Q: Which surface does this nanobody cover on its target, a bacterial YCII-related domain-containing protein?

Target sequence: MKKFLVLYQSTVPASEQMRHATPEQAKAGMDAWMSWAGRVGSGIVDMGSPVAAAAKLTGQDQIGAGNSQVGGYSILQAESKDALMGLLKNHPHFMAPGASIEVFEFLPMPGM

Starting nanobody: EVQLVESGGGLVQAGGSLRLSCVASGITIGDHFMAWYRQPPGNERDWVATIRGGGSVTADSVKGRFTVSRDNAKNTLYLQMNSLEPEDTATYYCWDLNSRIWGQGTLVTVSS

Predicted starting complex, target first:
Amino acid sequence: MKKFLVLYQSTVPASEQMRHATPEQAKAGMDAWMSWAGRVGSGIVDMGSPVAAAAKLTGQDQIGAGNSQVGGYSILQAESKDALMGLLKNHPHFMAPGASIEVFEFLPMPGM
Amino acid sequence: EVQLVESGGGLVQAGGSLRLSCVASGITIGDHFMAWYRQPPGNERDWVATIRGGGSVTADSVKGRFTVSRDNAKNTLYLQMNSLEPEDTATYYCWDLNSRIWGQGTLVTVSS
Repeated sequence: MKKFLVLYQSTVPASEQMRHATPEQAKAGMDAWMSWAGRVGSGIVDMGSPVAAAAKLTGQDQIGAGNSQVGGYSILQAESKDALMGLLKNHPHFMAPGASIEVFEFLPMPGM
Repeated sequence: EVQLVESGGGLVQAGGSLRLSCVASGITIGDHFMAWYRQPPGNERDWVATIRGGGSVTADSVKGRFTVSRDNAKNTLYLQMNSLEPEDTATYYCWDLNSRIWGQGTLVTVSS
């Protein structure tokens, strides 16, 4: 099994999407994510969390505002990248504005 | 030792009801992401229902008939199954995503 960091990106910050969602929209979104997670099952290592861009450090003394489009993450596992793409098919994140999903394979660590 | 132990399975007539229990030991389930799956004889394991702190979802095939719940004081996950059909015959498994542990299963047989 290989592990993957999955970043959920949108052109609208997750906090703004959540703030503007009606209760019906929020429930529908949560239900879609829970249904996706149930179908994937053991392929999920960490369901993740919504996140907001907080800060960007671009040097030892320079702290700027975060401007990443990342609004959430998950950690998934699969036999291959192709198998992982199958787990992401019809993912509920694609309903978000300007949605994209970026996938990164975990590299082996020394002594692990 | 961390374990999930399912119970409550058995033989029941079509139209009947059963309540399955999944008792956790060695961990506290709290508001863990947990799910029920079932494996019909000779078939793949299918997702049935998922629960997480703020709500639950069920697969379309059992919607309106099955309800997932939990009692944190008893460290127990439940599956209430109503209006049972012969097609519901399967071994039912509980899954805890947070600990990544499966139960050993409980057999439900629904006679016509």

A: It covers a helix, including the target's Asp31, Met34, Ala37 and Gly38, and the following loop, including Ser42, Ile44 and Met47. Numbering is sequential along each chain, with no antibody scheme. All structures and binding changes here are computed, and none is confirmed by measurement.

Q: The binder's Gly55, in CDR2, only grazes the target's Met34. What does Gly55Arg do?

A: Predicted affinity rises sharply, and this variant becomes the working design. Arg55 forms a salt bridge with the target's Asp31 and lies against Lys27, Met30 and Met34. The charge pairing and added contact probably outweigh repulsion from Lys27.

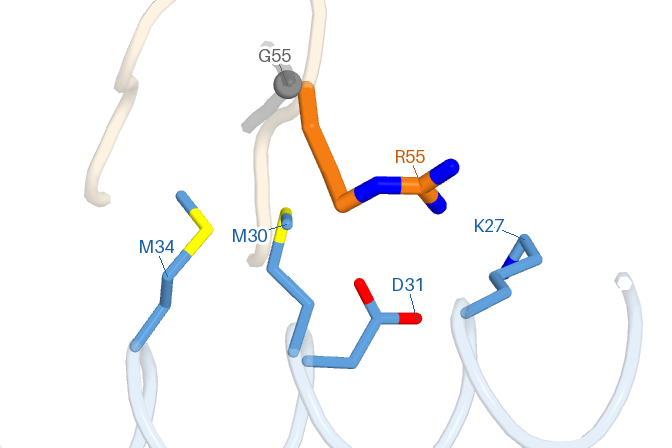
Gly55Arg beside the target's Lys27, Met30, Asp31 and Met34, with the old residue gray, the new one orange and target residues blue. These views use one predicted model apiece and draw its polar contacts as dashes; the text follows the consensus of the predictions, so the two can differ.

Q: In CDR3, the binder's Arg100 hydrogen-bonds to the target backbone at Ser42 and Ile44. What about Arg100Ser?

A: There is a steep fall in predicted affinity, and no reliable placement emerges. Serine can hydrogen-bond but is probably too short to reach that loop.

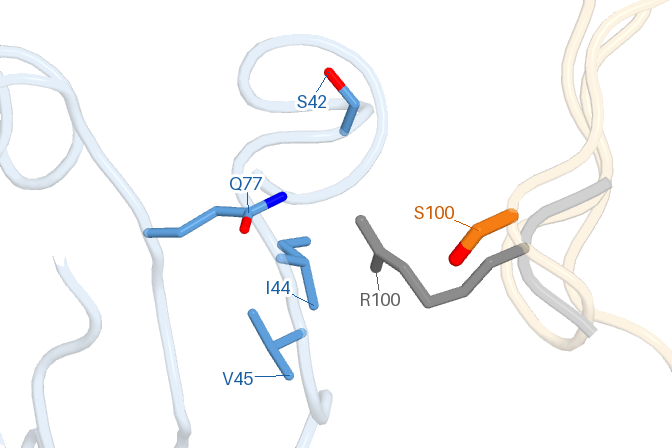
Arg100Ser with the target's Ser42, Ile44, Val45 and Gln77.

Q: Val57, in the binder's CDR2, rests against the target's Asp31 and Met34. How does Val57Leu fare?

A: Predicted affinity falls sharply. The binding arrangement is uncertain, so crowding by the longer side chain is only a possibility.

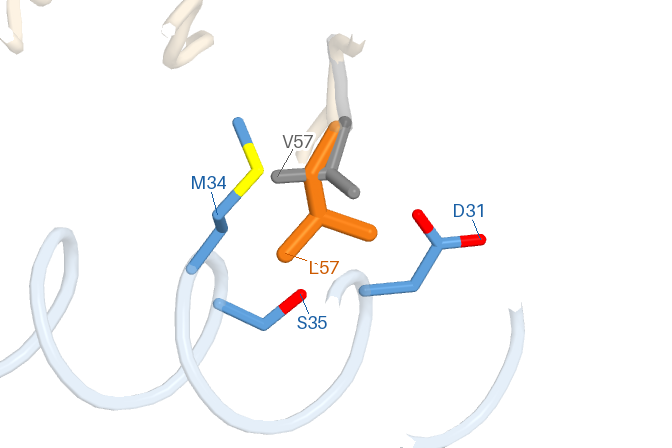
Val57Leu laid onto the earlier design's pose, near the target's Asp31, Met34 and Ser35.

Q: The binder's Leu97, in CDR3, touches the target's Ile44. What follows from Leu97Tyr?

A: Predicted affinity is about level, and leucine stays. Tyrosine meets the target's Ala37, Gly41 and Met47 and hydrogen-bonds to the Ala37 backbone. However, the binder's Phe33 loses Ala37 and its framework Trp47 loses the target's Arg39, so gains and losses may cancel.

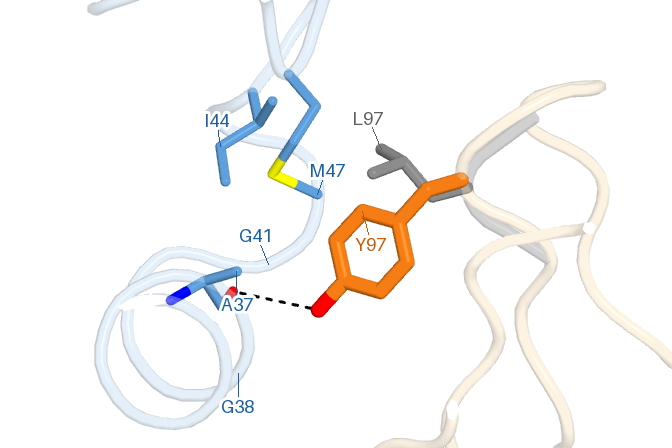
Leu97Tyr among the target's Ala37, Gly38, Gly41, Ile44 and Met47.

Q: The binder's Arg55 pairs with Asp31 and touches Lys27, Met30 and Met34 on the target. And Arg55Ile?

A: Predicted affinity falls. Isoleucine keeps both methionine contacts but cannot form the salt bridge, suggesting that nonpolar contact supplies only part of arginine's benefit.

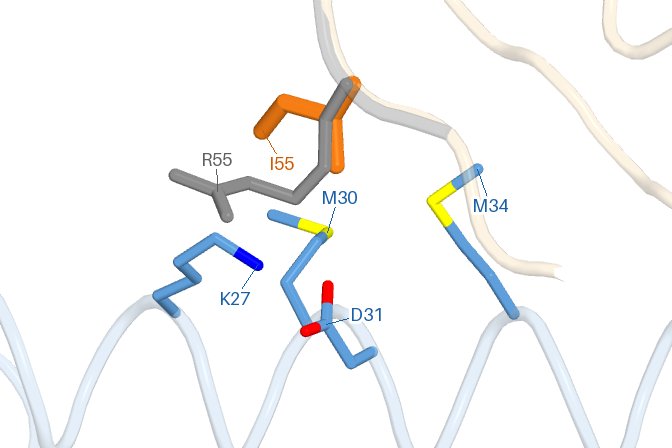
Arg55Ile facing the target's Lys27, Met30, Asp31 and Met34.

Q: In the working design, Phe33 of CDR1 lies against the target's Met34 and Ala37. What happens with Phe33Asn?

A: The substitution brings a large fall in predicted affinity and leaves no trustworthy pose. A small polar amide probably suits this nonpolar patch poorly.

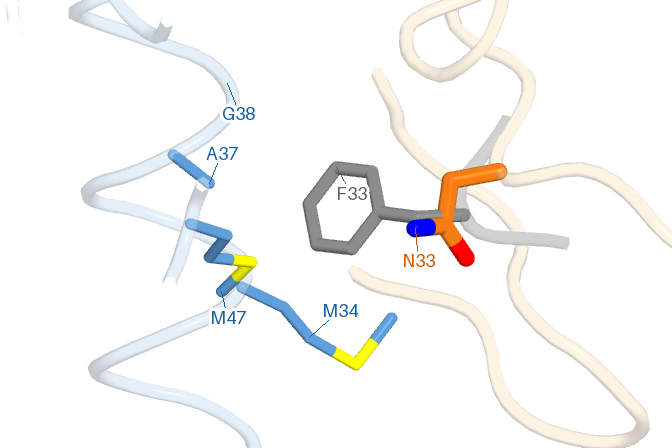
Phe33Asn near the target's Met34, Ala37, Gly38 and Met47.

Q: What if the binder's Val57, against the target's Asp31 and Met34, shrinks through Val57Ala?

A: Predicted affinity falls a long way. Alanine touches only Met34, and the binder's Arg55 loses its salt bridge. Valine may help hold CDR2 where that bridge can form.

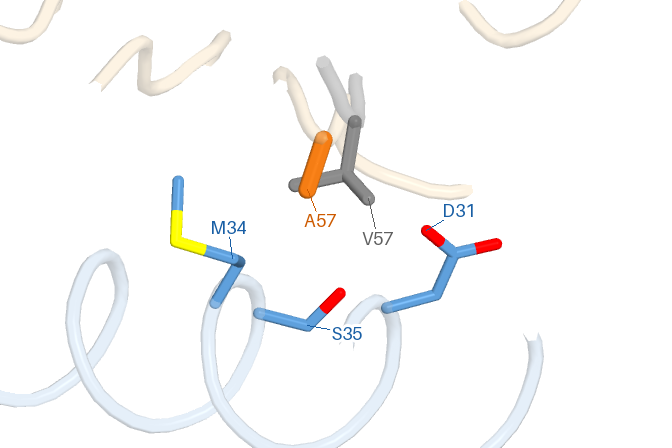
Val57Ala beside the target's Asp31, Met34 and Ser35.

Q: Leu97Ile moves the branch of the binder side chain that touches the target's Ile44. Does that matter?

A: Predicted affinity hardly moves, so leucine remains. Isoleucine only brushes the target's Ala37 and Ile44. The binder's Arg100 gains Val45, while its Phe33, Trp47 and Arg55 lose Ala37, Arg39 and Met30 respectively. These contacts may individually contribute little.

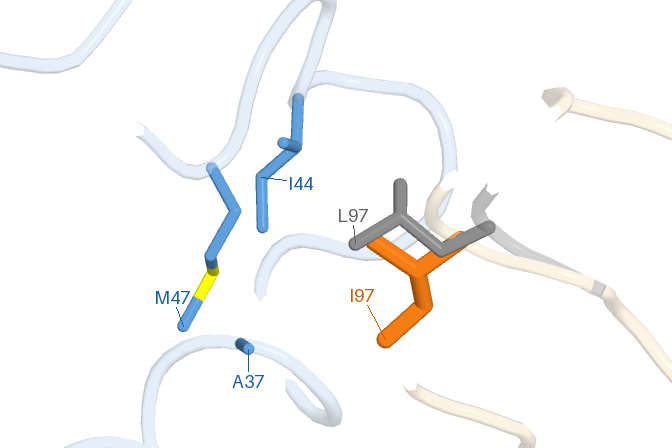
Leu97Ile with the target's Ala37, Ile44 and Met47.

Q: What does Phe33Met do to the binder ring that meets the target's Met34 and Ala37?

A: Predicted affinity rises, and Met33 joins the working design. It only skims the target's Met34, Ala37 and Met47, but the binder's Leu97 now reaches Met47. A flexible nonpolar chain may let its neighbors settle better, though the contacts do not fully explain the gain.

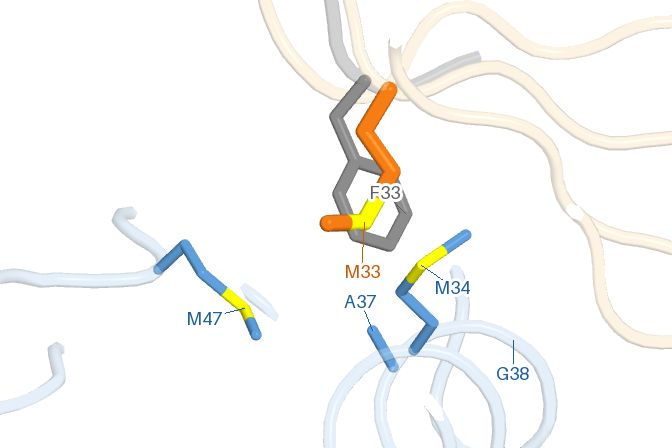
Phe33Met near the target's Met34, Ala37, Gly38 and Met47.

Q: The binder's Arg52, in CDR2, leans on the target's Met34. How about Arg52Met?

A: Predicted affinity is essentially unchanged, and arginine is kept. Methionine touches the target's Met30 and Met34, so this position seems to contribute through nonpolar contact more than charge.

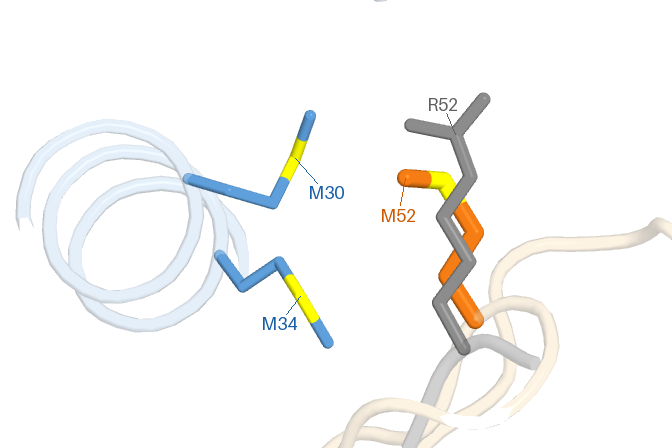
Arg52Met next to the target's Met30 and Met34.

Q: The binder's Arg100 now touches the target's Val45 while bonding to the Ser42 and Ile44 backbone. What comes of Arg100Ile?

A: Predicted affinity falls steeply, with no dependable model of the complex. Isoleucine's side chain cannot donate hydrogen bonds, which probably leaves this loop unanchored.

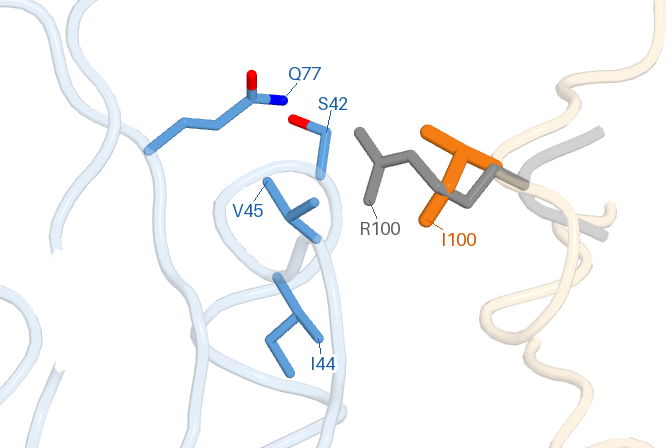
Arg100Ile with the target's Ser42, Ile44, Val45 and Gln77.

Q: The binder's Leu97 currently contacts the target's Ile44 and Met47. What is the effect of Leu97Phe?

A: A rise in predicted affinity carries Phe97 into the working design. The ring lies against the target's Ala37 and Gly41, and the binder's Met33 settles onto Met47. Those small target residues plausibly leave room for a flat ring. Tyrosine reached them without a gain, but it has a hydroxyl and sat alongside Phe33, so either difference could matter.

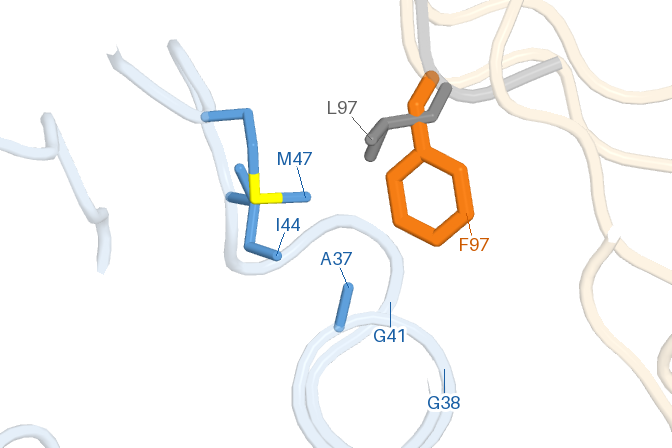
Leu97Phe among the target's Ala37, Gly38, Gly41, Ile44 and Met47.

Q: With the binder's Met33 on the target's Met47, what does Met33Val do?

A: Predicted affinity holds steady, and methionine stays. Valine keeps the contact, and the binder's Phe97 also reaches Met47. A smaller nonpolar residue seems sufficient here.

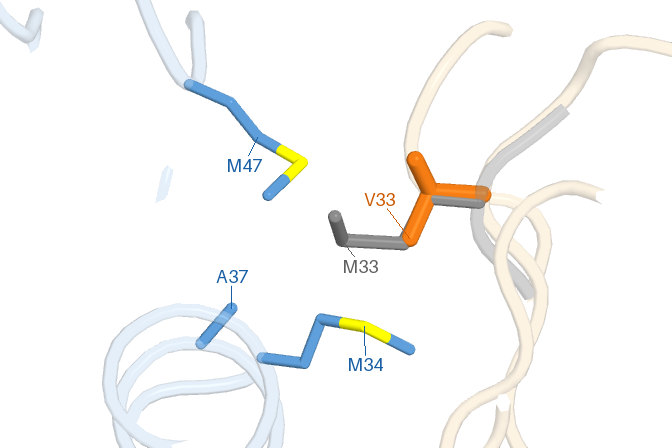
Met33Val near the target's Met34, Ala37 and Met47.

Q: Phe97Trp enlarges the binder ring lying on the target's Ala37 and Gly41. How does that variant fare?

A: Predicted affinity falls. Tryptophan keeps both contacts, adds the target's Gly38 and hydrogen-bonds to the Gly41 backbone, but the binder's Arg100 loses Val45. The bulkier ring may disturb CDR3's fit against the loop.

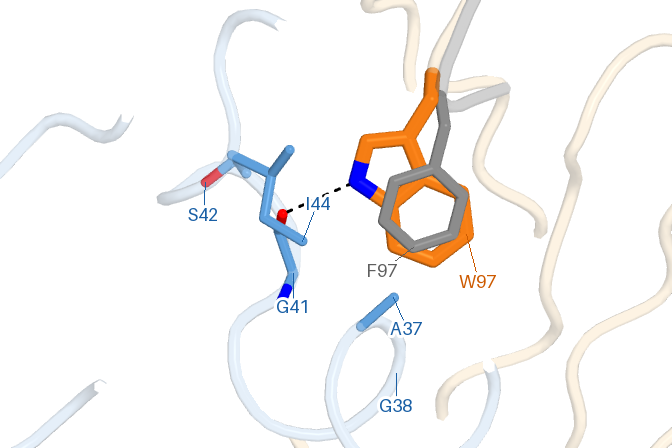
Phe97Trp with the target's Ala37, Gly38, Gly41, Ser42 and Ile44.

Q: Val57Lys puts a positive charge where the binder touches the target's Asp31 and Met34. What results?

A: The fall in predicted affinity is large. Lysine touches both, plus Ser35, without forming a salt bridge. The binder's Met33 gains Ala37, but its Arg52 loses Met34. A long charged chain probably fits badly in this close space.

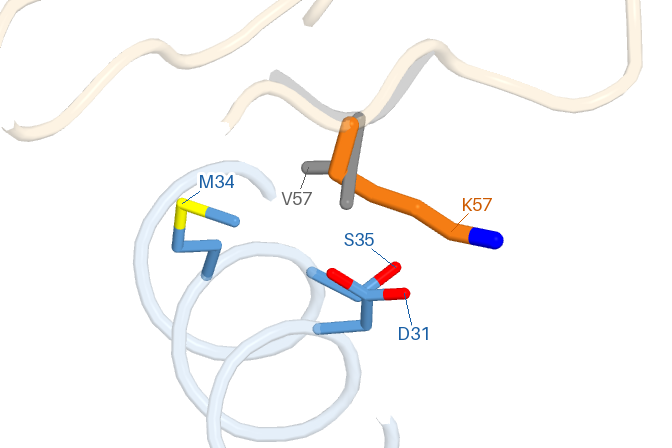
Val57Lys beside the target's Asp31, Met34 and Ser35.

Q: Val57 still rests on the target's Asp31 and Met34. What does Val57Leu do now that the binder carries Met33 and Phe97?

A: Predicted affinity falls again, though less severely. Leucine keeps both contacts and adds the target's Ser35, so contacts alone do not explain the loss. With alanine and lysine also faring worse, the site appears to favor valine's size and shape.

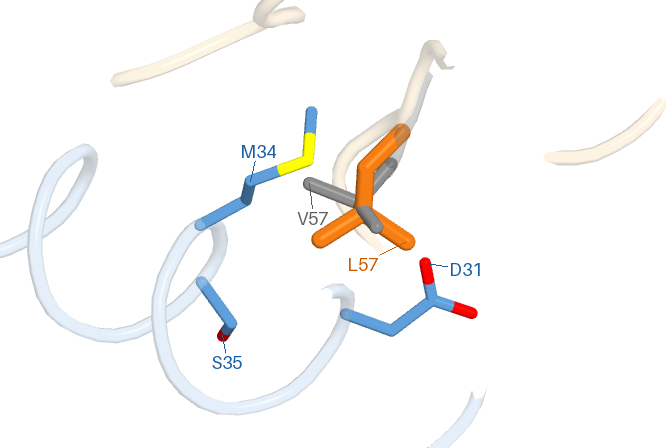
Val57Leu near the target's Asp31, Met34 and Ser35.

Q: And Arg100Val, where the binder bonds to the target's Ser42 and Ile44 backbone and touches Val45?

A: Predicted affinity falls heavily. Valine makes only glancing contact with Val45, and both hydrogen bonds disappear. As with serine and isoleucine, the likely problem is losing a long hydrogen-bond donor.

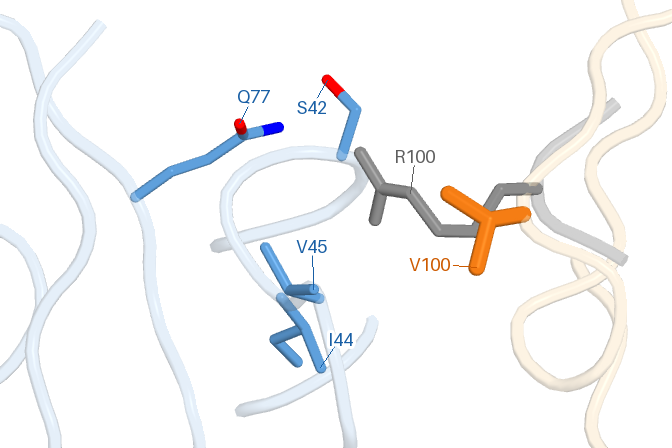
Arg100Val with the target's Ser42, Ile44, Val45 and Gln77.

Q: Which design is best overall?

A: It is Phe33Met/Gly55Arg/Leu97Phe, with predicted affinity far above the start and a confidently modelled interface.

Final nanobody: EVQLVESGGGLVQAGGSLRLSCVASGITIGDHMMAWYRQPPGNERDWVATIRGGRSVTADSVKGRFTVSRDNAKNTLYLQMNSLEPEDTATYYCWDFNSRIWGQGTLVTVSS

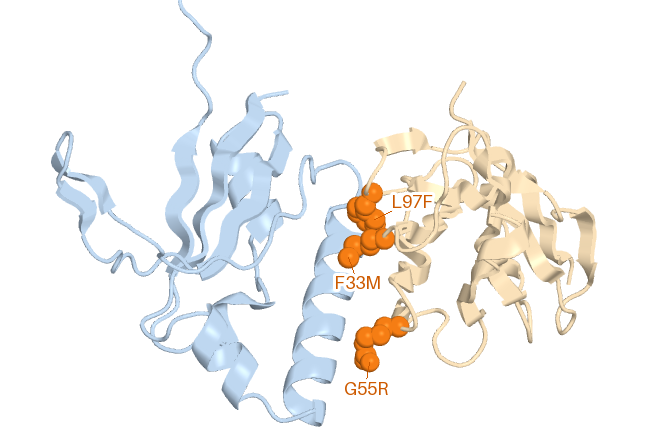
The whole final complex, with the target pale blue, the binder pale orange and side chains that differ from the start as orange spheres.

Q: What does this target want from a binder?

A: The predictions favor an arginine at each end of the site: the binder's Arg55 pairing with the target's Asp31, and its Arg100 bonding to the Ser42 and Ile44 backbone. Between them, they favor valine at binder position 57 against the helix, phenylalanine at 97 over the target's Ala37 and Gly41, and methionine or valine at 33 against Met47. Binder position 52 accepts arginine or methionine.

The binder's Tyr37 bonds to the target's Gly38 backbone, its Trp47 and Thr50 rest on the helix, and its Trp95 meets Ser42, though none of these is varied. The predictions argue against shortening either anchoring arginine, resizing Val57, or placing asparagine at 33 or tryptophan at 97, even where a substitution adds contacts.